Designing an antibody Fv against ribosome hibernation promoting factor

A tryptophan on a strand is the most distinctive residue of this site on bacterial ribosome hibernation promoting factor. The binder is an antibody Fv with a heavy chain (HC) and a light chain (LC), each numbered sequentially.

Target: MKLHITARHFTAPEPLKAFARQEVARLEKYYDGIIEGEVILSWEKQTQVAEVLLKVYGQRLAATEKSENIRKSITLAVDKLERQVKKYKERLHKRGNGKAEREFDARRVAAM

Starting design: VH: QITLKESGPTLVKPTQTLTLTCTVSGFSLTGNQVHWIRQPPGKALEWLGVIYLDGDTDYNAAFMSRLTITKDNSKNQVVLTMNNMDPVDTATYYCARNDPFYNGFDYWGQGTLVTVSS VL: DIQMTQSPSSLSASVGDRVTITCKASQDIDSNLAWYQQKPGKAPKLLIYDASYRATGVPDRFSGSGYGTDFTFTISSLQPEDIATYFCQQRHGGIYTFGQGTKLEIK

A model of the two together, with the target as the first chain:
Amino acid sequence: MKLHITARHFTAPEPLKAFARQEVARLEKYYDGIIEGEVILSWEKQTQVAEVLLKVYGQRLAATEKSENIRKSITLAVDKLERQVKKYKERLHKRGNGKAEREFDARRVAAM
Amino acid sequence: QITLKESGPTLVKPTQTLTLTCTVSGFSLTGNQVHWIRQPPGKALEWLGVIYLDGDTDYNAAFMSRLTITKDNSKNQVVLTMNNMDPVDTATYYCARNDPFYNGFDYWGQGTLVTVSS
Amino acid sequence: DIQMTQSPSSLSASVGDRVTITCKASQDIDSNLAWYQQKPGKAPKLLIYDASYRATGVPDRFSGSGYGTDFTFTISSLQPEDIATYFCQQRHGGIYTFGQGTKLEIK
């Protein structure tokens, strides 16, 4: 997937960016159709916020976590998204199979 | 290379105001927090305060009535001002960077000893 | 205010010994604890972050563990260059508190 990392009002060091990429990359093992991802990091005093957004077909998935540790916030947000990605994949398989069959049948009938 | 260096007077008289300057290099003050910490001779480190990315500050409650931290982002300088110095304030004063990945003080200045005596 | 009680205050050990130092927080600080090494006349050096992770370039003999209020720092096999004062530091709720330190000496 295409992944963008944004740090609001602070300089994210390369080890932190690498950590964020590695954590988000874990999600691809559950669903390979993630189009785009965005990680938004904020560091306001002691509050460290990670917002992770994923673009999949037909919707966006999002999770936000905050703590006193940006790495923990990223991991917790990705853990929430893991559950959302698994659930999306389950729904897609059920709807996709049924919809694809109906569309295929409709195109065949029309061609006749 | 990341560095921090404290500079200022090494001898201050009781009741006087201490001003120390931390000059930083290798990172920006708009993207990093800088903290002030002191260590009385033979004693534990004491956190004094922090200046955040946006210039807001937090101070140790024990010192907040006489402590001011300011910065000039373009000069790469963070300034500690501490009023009404007393002999118990004799300590080595450090500035340190708080790294967002480590969530800890990864780079410290070498420290400057400030003696408060008559 | 969160207080950090570190023990022992001093320790004498032989090269090759396992050294253990503890910090206890007066309230739950999760894993928001760091360990530092300070040699005489020098600034502290970060060794352990988030209670248990080694900072870059820190030898494997240094380790940390703990969660909540009770934290442990270990040197698995003491080396001559490890003579220093070691201390913990907590970062919870925007307050920073240091342990009193443990002065480590070689017998």

At the start, that tryptophan, target W43, lies against HC Q33, N98 and P100. HC F101 rests on target helix residues P15, L16 and R71, while binder aspartates pair with target K45, R71 and K72. All structures and binding effects here are model predictions, and experiments might show something different.

Mutant 1. HC Y to Q at position 52, D to M at position 58 and N to T at position 103, with LC D to E at position 50, rank worse than the start. Originally, HC Y52 lies against target K45, HC N103 hydrogen-bonds to target Q48 and E68, and LC D50 pairs with target R71. The mutant cannot be placed reliably, so the cause is unknown.

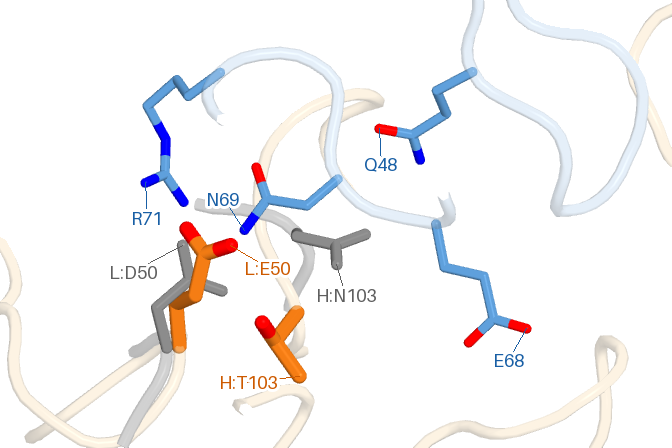
LC D to E at position 50 and HC N to T at position 103 are overlaid on the earlier pose, with old side chains gray, new ones orange and target Q48, E68, N69 and R71 blue. These views use one predicted model apiece and draw its polar contacts as dashes; the description keeps to bonds found in a majority of the models.

Mutant 2. LC Y to W at position 49 is disfavored by the calculation. Either ring at this framework position leans on target R71, so the contacts do not explain the loss.

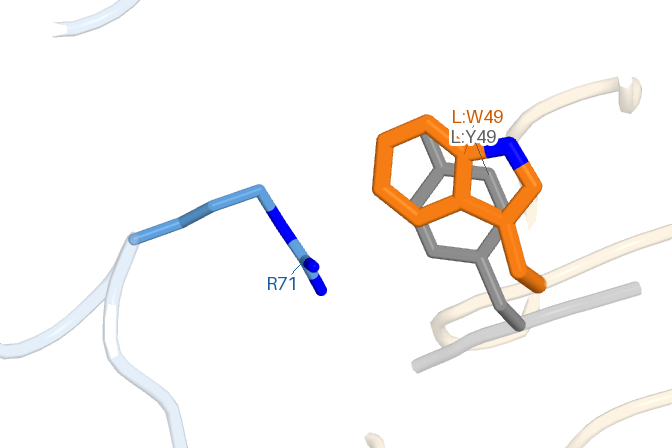
LC Y to W at position 49 appears beside target R71.

Mutant 3. Together, HC G to E at position 31 and Q to N at position 33 are predicted to diminish binding. In CDR-H1, E31 meets target F10 and, like glycine, hydrogen-bonds to target T11. The shorter N33 stays against target W43 but loses the bond to the K45 backbone, and HC L53 leaves target F10. Either loss may matter.

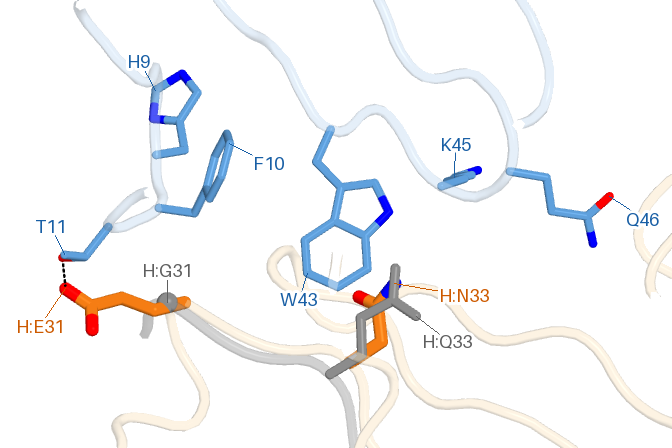
The substitutions at HC 31 and 33 appear with target F10, T11, W43 and K45.

Mutant 4. LC G to N at position 94 ranks about the same and is not kept. This CDR-L3 position now rests against target Q46, which glycine only grazes, without evident benefit.

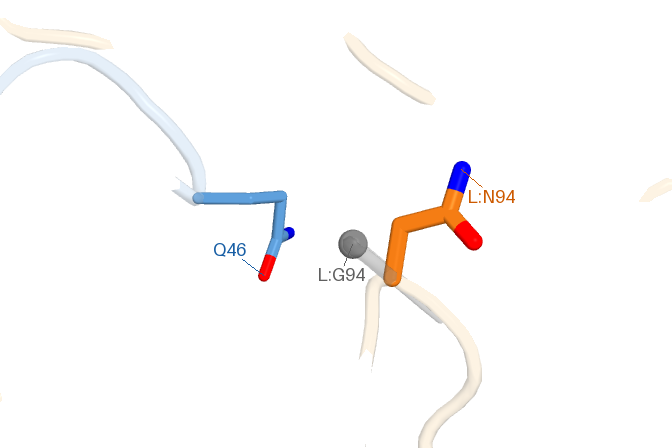
LC G to N at position 94 is drawn with target Q46.

Mutant 5. LC G to K at position 93 and G to T at position 94 are computed to be favorable, giving a new running best. K93 gives up a backbone hydrogen bond to target E68, while T94 settles against target Q46. LC N32 and the like-charged D30 approach E68, and HC N98 slips off target W43. Replacing two glycines may stiffen CDR-L3, but neither substitution can be credited alone.

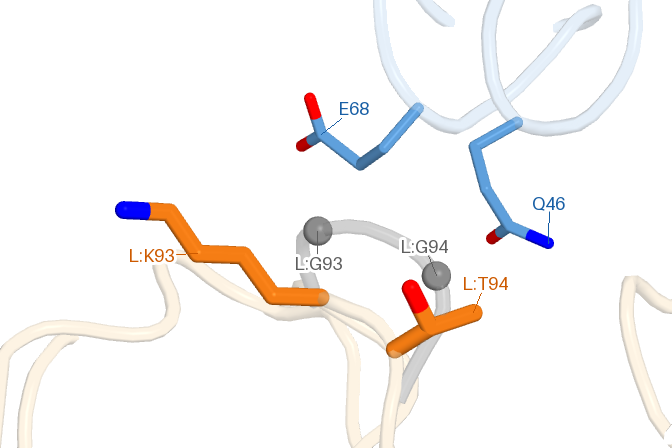
The substitutions at LC 93 and 94 appear with target Q46 and E68.

Mutant 6. HC L to Y at position 53 is predicted to boost binding and joins the running best. In CDR-H2, leucine touches target H9 and F10, whereas tyrosine touches H9 alone, perhaps because a flat ring fits histidine well. Nearby, HC Q33 and Y52 reach target Q46 as LC T94 leaves it.

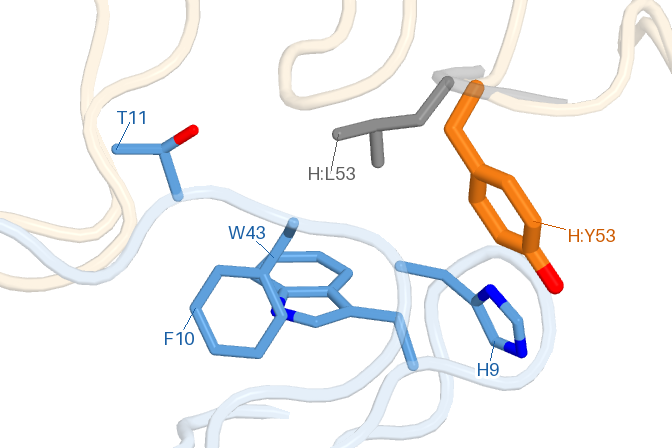
HC L to Y at position 53 is shown with target H9, F10, T11 and W43.

Mutant 7. HC Q to I at position 33 and D to G at position 99, with LC D to A at position 30 and D to F at position 50, rank far worse. No dependable pose emerges. Removing the LC aspartates that pair with target K72 and R71 is a plausible cause, though the HC changes may contribute.

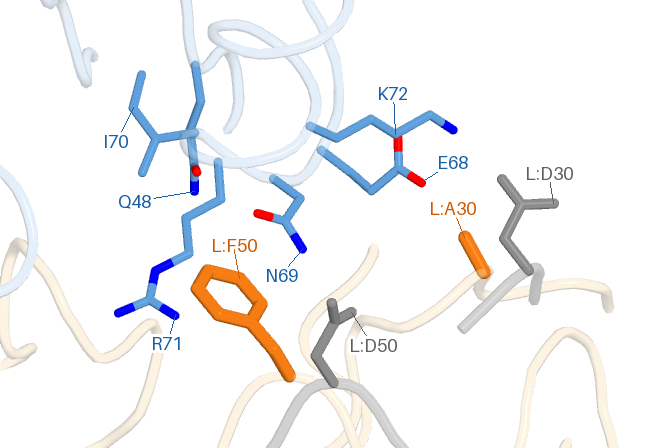
The substitutions at LC 30 and 50 appear with target E68, N69, R71 and K72.

Mutant 8. On its own, HC G to E at position 31 is strongly disfavored by the calculation. The backbone hydrogen bond to target T11 disappears, and glutamate only brushes target H9 and F10. New CDR-H2 contacts with target E44 and K45 apparently do not compensate.

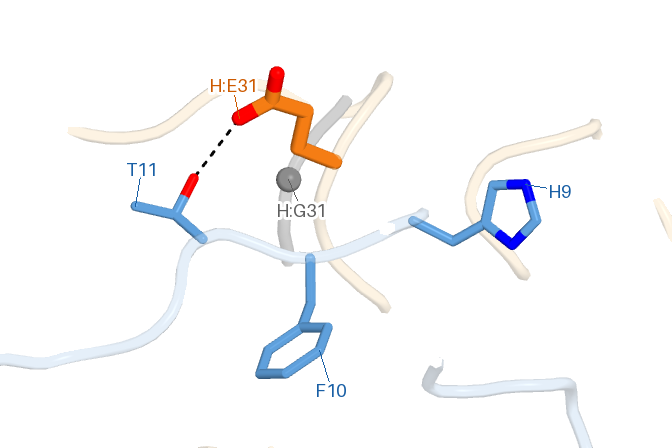
HC G to E at position 31 is drawn with target H9, F10 and T11.

Mutant 9. Pairing HC G to E at position 31 with LC H to N at position 92 is expected to give a weaker binder. Here E31 does meet target F10 and bond to T11, while either residue at LC 92 hardly reaches target E68. Target Q46 changes partners, but no contact clearly explains the decline.

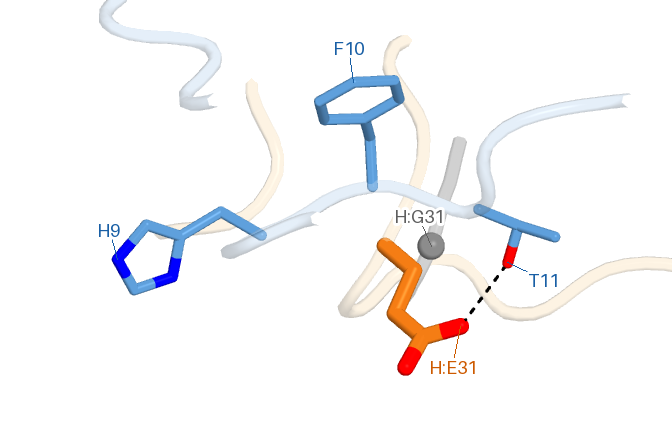
Target H9, F10 and T11 are shown with HC G to E at position 31.

Mutant 10. HC G to E at position 31, N to S at position 32, T to A at position 57 and N to I at position 98 rank better, and all enter the running best. In CDR-H3, I98 presses on target W43, which asparagine only skims, and a nonpolar side chain should suit that ring. E31 engages target F10 and T11, while S32 and A57 make little or no contact. HC D54 gains a salt bridge to target K45, and HC N103 a hydrogen bond to target Q48. The credit belongs to the combination.

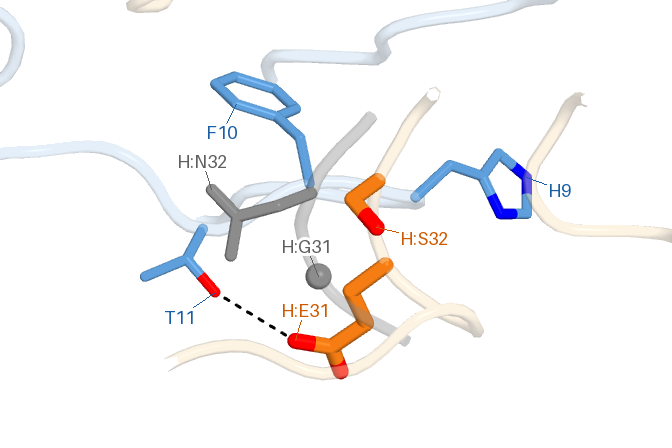
The substitutions at HC 31 and 32 appear with target H9, F10 and T11.

Mutant 11. HC E to K at position 31 and F to Y at position 101 are computed to be about neutral and are not kept. K31 holds target F10 but loses the T11 bond, while Y101 in CDR-H3 retains its helix contacts and adds target F19. The effects may be small or may cancel.

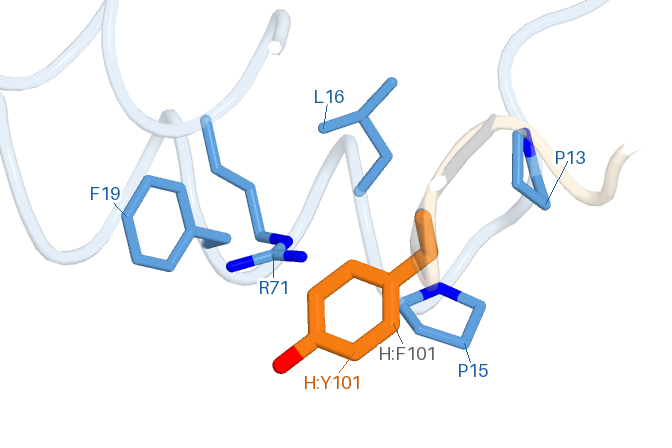
HC F to Y at position 101 is shown with target P15, L16, F19 and R71.

Mutant 12. HC F to D at position 101 is predicted to diminish binding sharply. Aspartate leaves target P15 and forms a salt bridge with target R71, which loses LC Y49 and its bridge to LC D50. A small charged group probably replaces a ring poorly on this largely nonpolar patch.

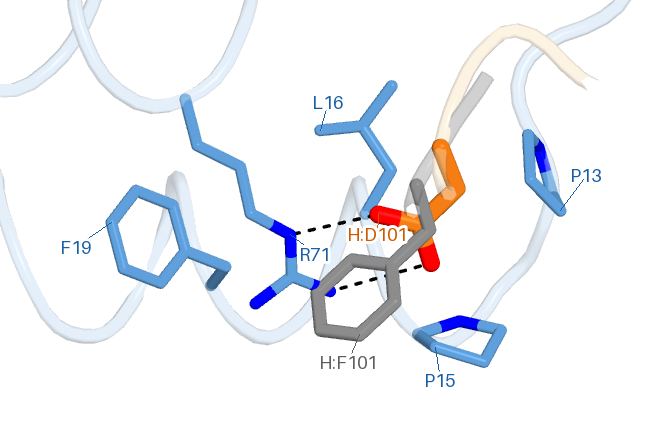
HC F to D at position 101 is shown with target P13, P15, L16 and R71.

Mutant 13. HC Y to L at position 53 ranks far worse. Tyrosine lies against target H9, whereas leucine now scarcely reaches it. With mutant 6, this suggests that the ring fits better here.

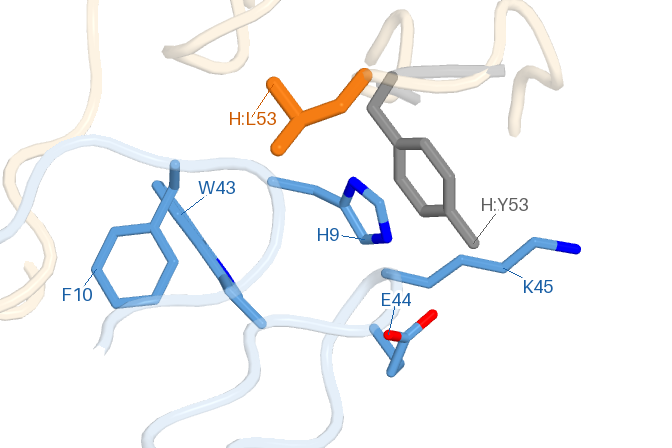
HC Y to L at position 53 appears with target H9, F10 and W43.

Mutant 14. The calculation disfavors HC D to K at position 54. The salt bridge from CDR-H2 to target K45 is lost, and the new lysine finds no lasting partner, as might be expected near a like charge.

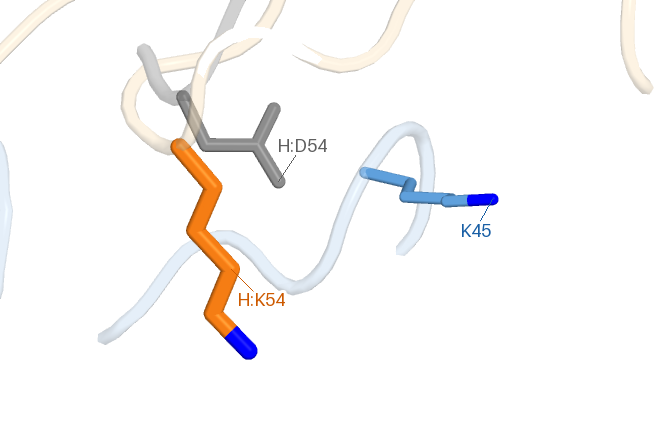
HC D to K at position 54 is drawn with target K45.

Mutant 15. HC Y to Q at position 52, I to M at position 98 and P to Y at position 100, with LC R to Y at position 91, are computed to be highly unfavorable. The substituted HC positions keep their partners, but LC 91 releases target E68 and HC D54 loses its bridge to target K45. These losses, or the removal of proline's rigidity, could be responsible.

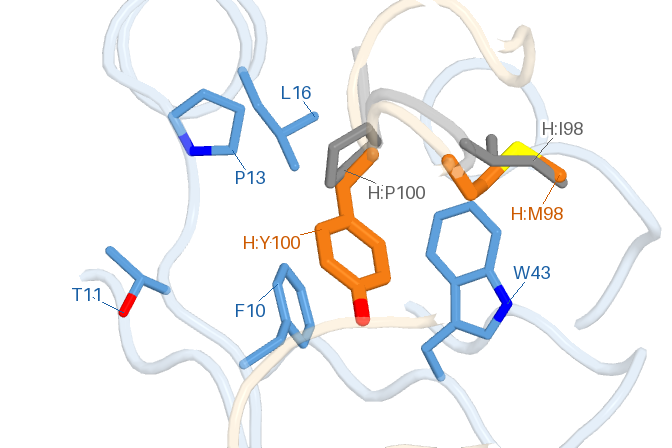
The substitutions at HC 98 and 100 appear with target F10, P13 and W43.

Mutant 16. With HC I to E at position 98 and Y to F at position 102, the Fv is expected to be a much weaker binder. Position 102 stays at the fringe of target R71, and E98 still lies against target W43. Shielding a charge from water beside that ring is a likely cost, although it is not tested alone.

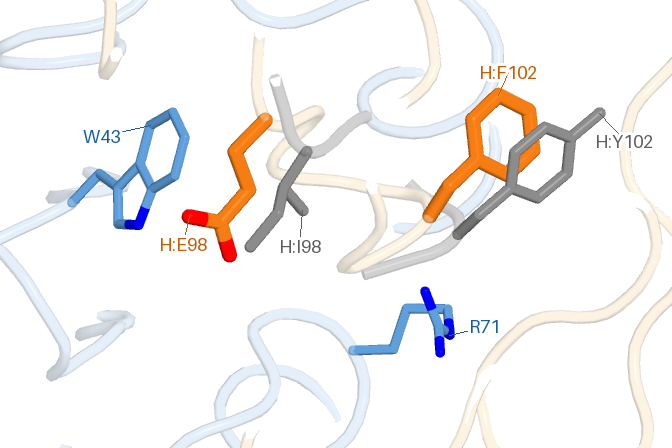
The substitutions at HC 98 and 102 appear with target W43 and R71.

Mutant 17. HC E to R at position 31 leaves predicted binding about unchanged and is not kept. Arginine preserves the contacts with target F10 and T11 and adds hydrogen bonds to the A7 and F10 backbones. The sign of the charge seems to matter little here.

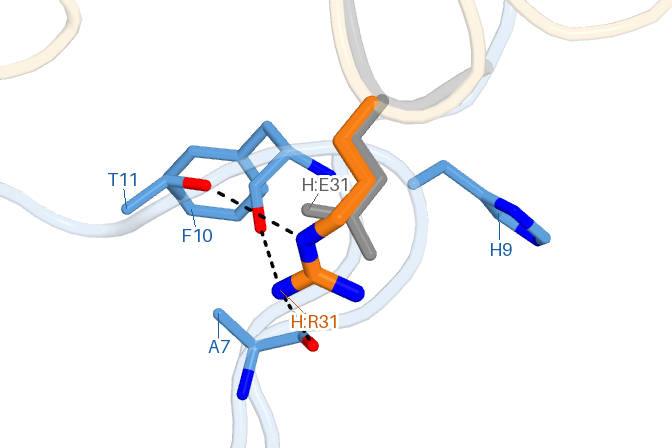
HC E to R at position 31 is shown with target A7, H9, F10 and T11.

Mutant 18. HC Y to L at position 53 and F to W at position 101 rank far worse. W101 keeps the helix contacts and adds target F19, but L53 again nearly misses target H9, and HC D54 and N103 lose their bonds to target K45 and Q48. Leucine alone causes a large drop in mutant 13, so tryptophan's effect remains uncertain.

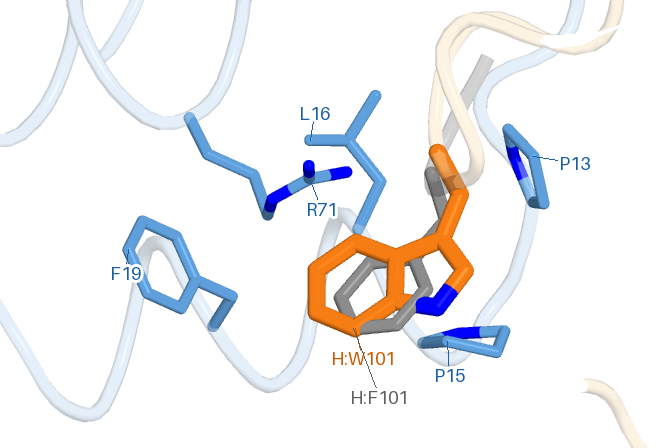
HC F to W at position 101 is shown with target P15, L16, F19 and R71.

The overall best is mutant 10, which ranks far better than the start and has a confidently predicted interface. It carries HC E31, S32, Y53, A57 and I98, with LC K93 and T94.

Final design: VH: QITLKESGPTLVKPTQTLTLTCTVSGFSLTESQVHWIRQPPGKALEWLGVIYYDGDADYNAAFMSRLTITKDNSKNQVVLTMNNMDPVDTATYYCARIDPFYNGFDYWGQGTLVTVSS VL: DIQMTQSPSSLSASVGDRVTITCKASQDIDSNLAWYQQKPGKAPKLLIYDASYRATGVPDRFSGSGYGTDFTFTISSLQPEDIATYFCQQRHKTIYTFGQGTKLEIK

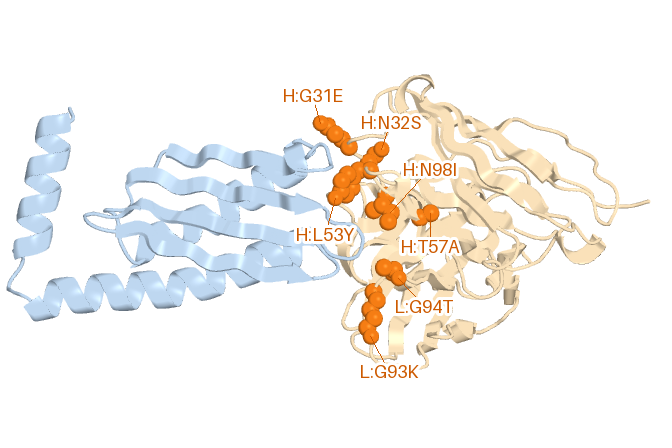
The final complex shows the target in pale blue, the binder in pale orange and side chains that differ from the start as orange spheres.

Against this target, the predictions favor a nonpolar CDR-H3 center: HC I98 on target W43, HC P100 among target F10, P13 and W43, and an aromatic ring at HC 101 against target P15, L16 and R71. They also prefer tyrosine to leucine at HC 53, beside target H9. Around this center, the favored design sets acids against the target's basic residues: HC D54 and D56 at K45, LC D50 at R71 and LC D30 at K72, though only D54 is tested alone. Polar HC N103 and LC R91 hold the target's E68 backbone, and the favored LC K93 and T94 pair places threonine against target Q46.

The predictions argue against an acid at HC 101 and probably HC 98, lysine at HC 54 and tryptophan at LC 49. HC 31 depends on context: glutamate is disfavored alone, yet a long side chain of either charge is tolerated in the final background.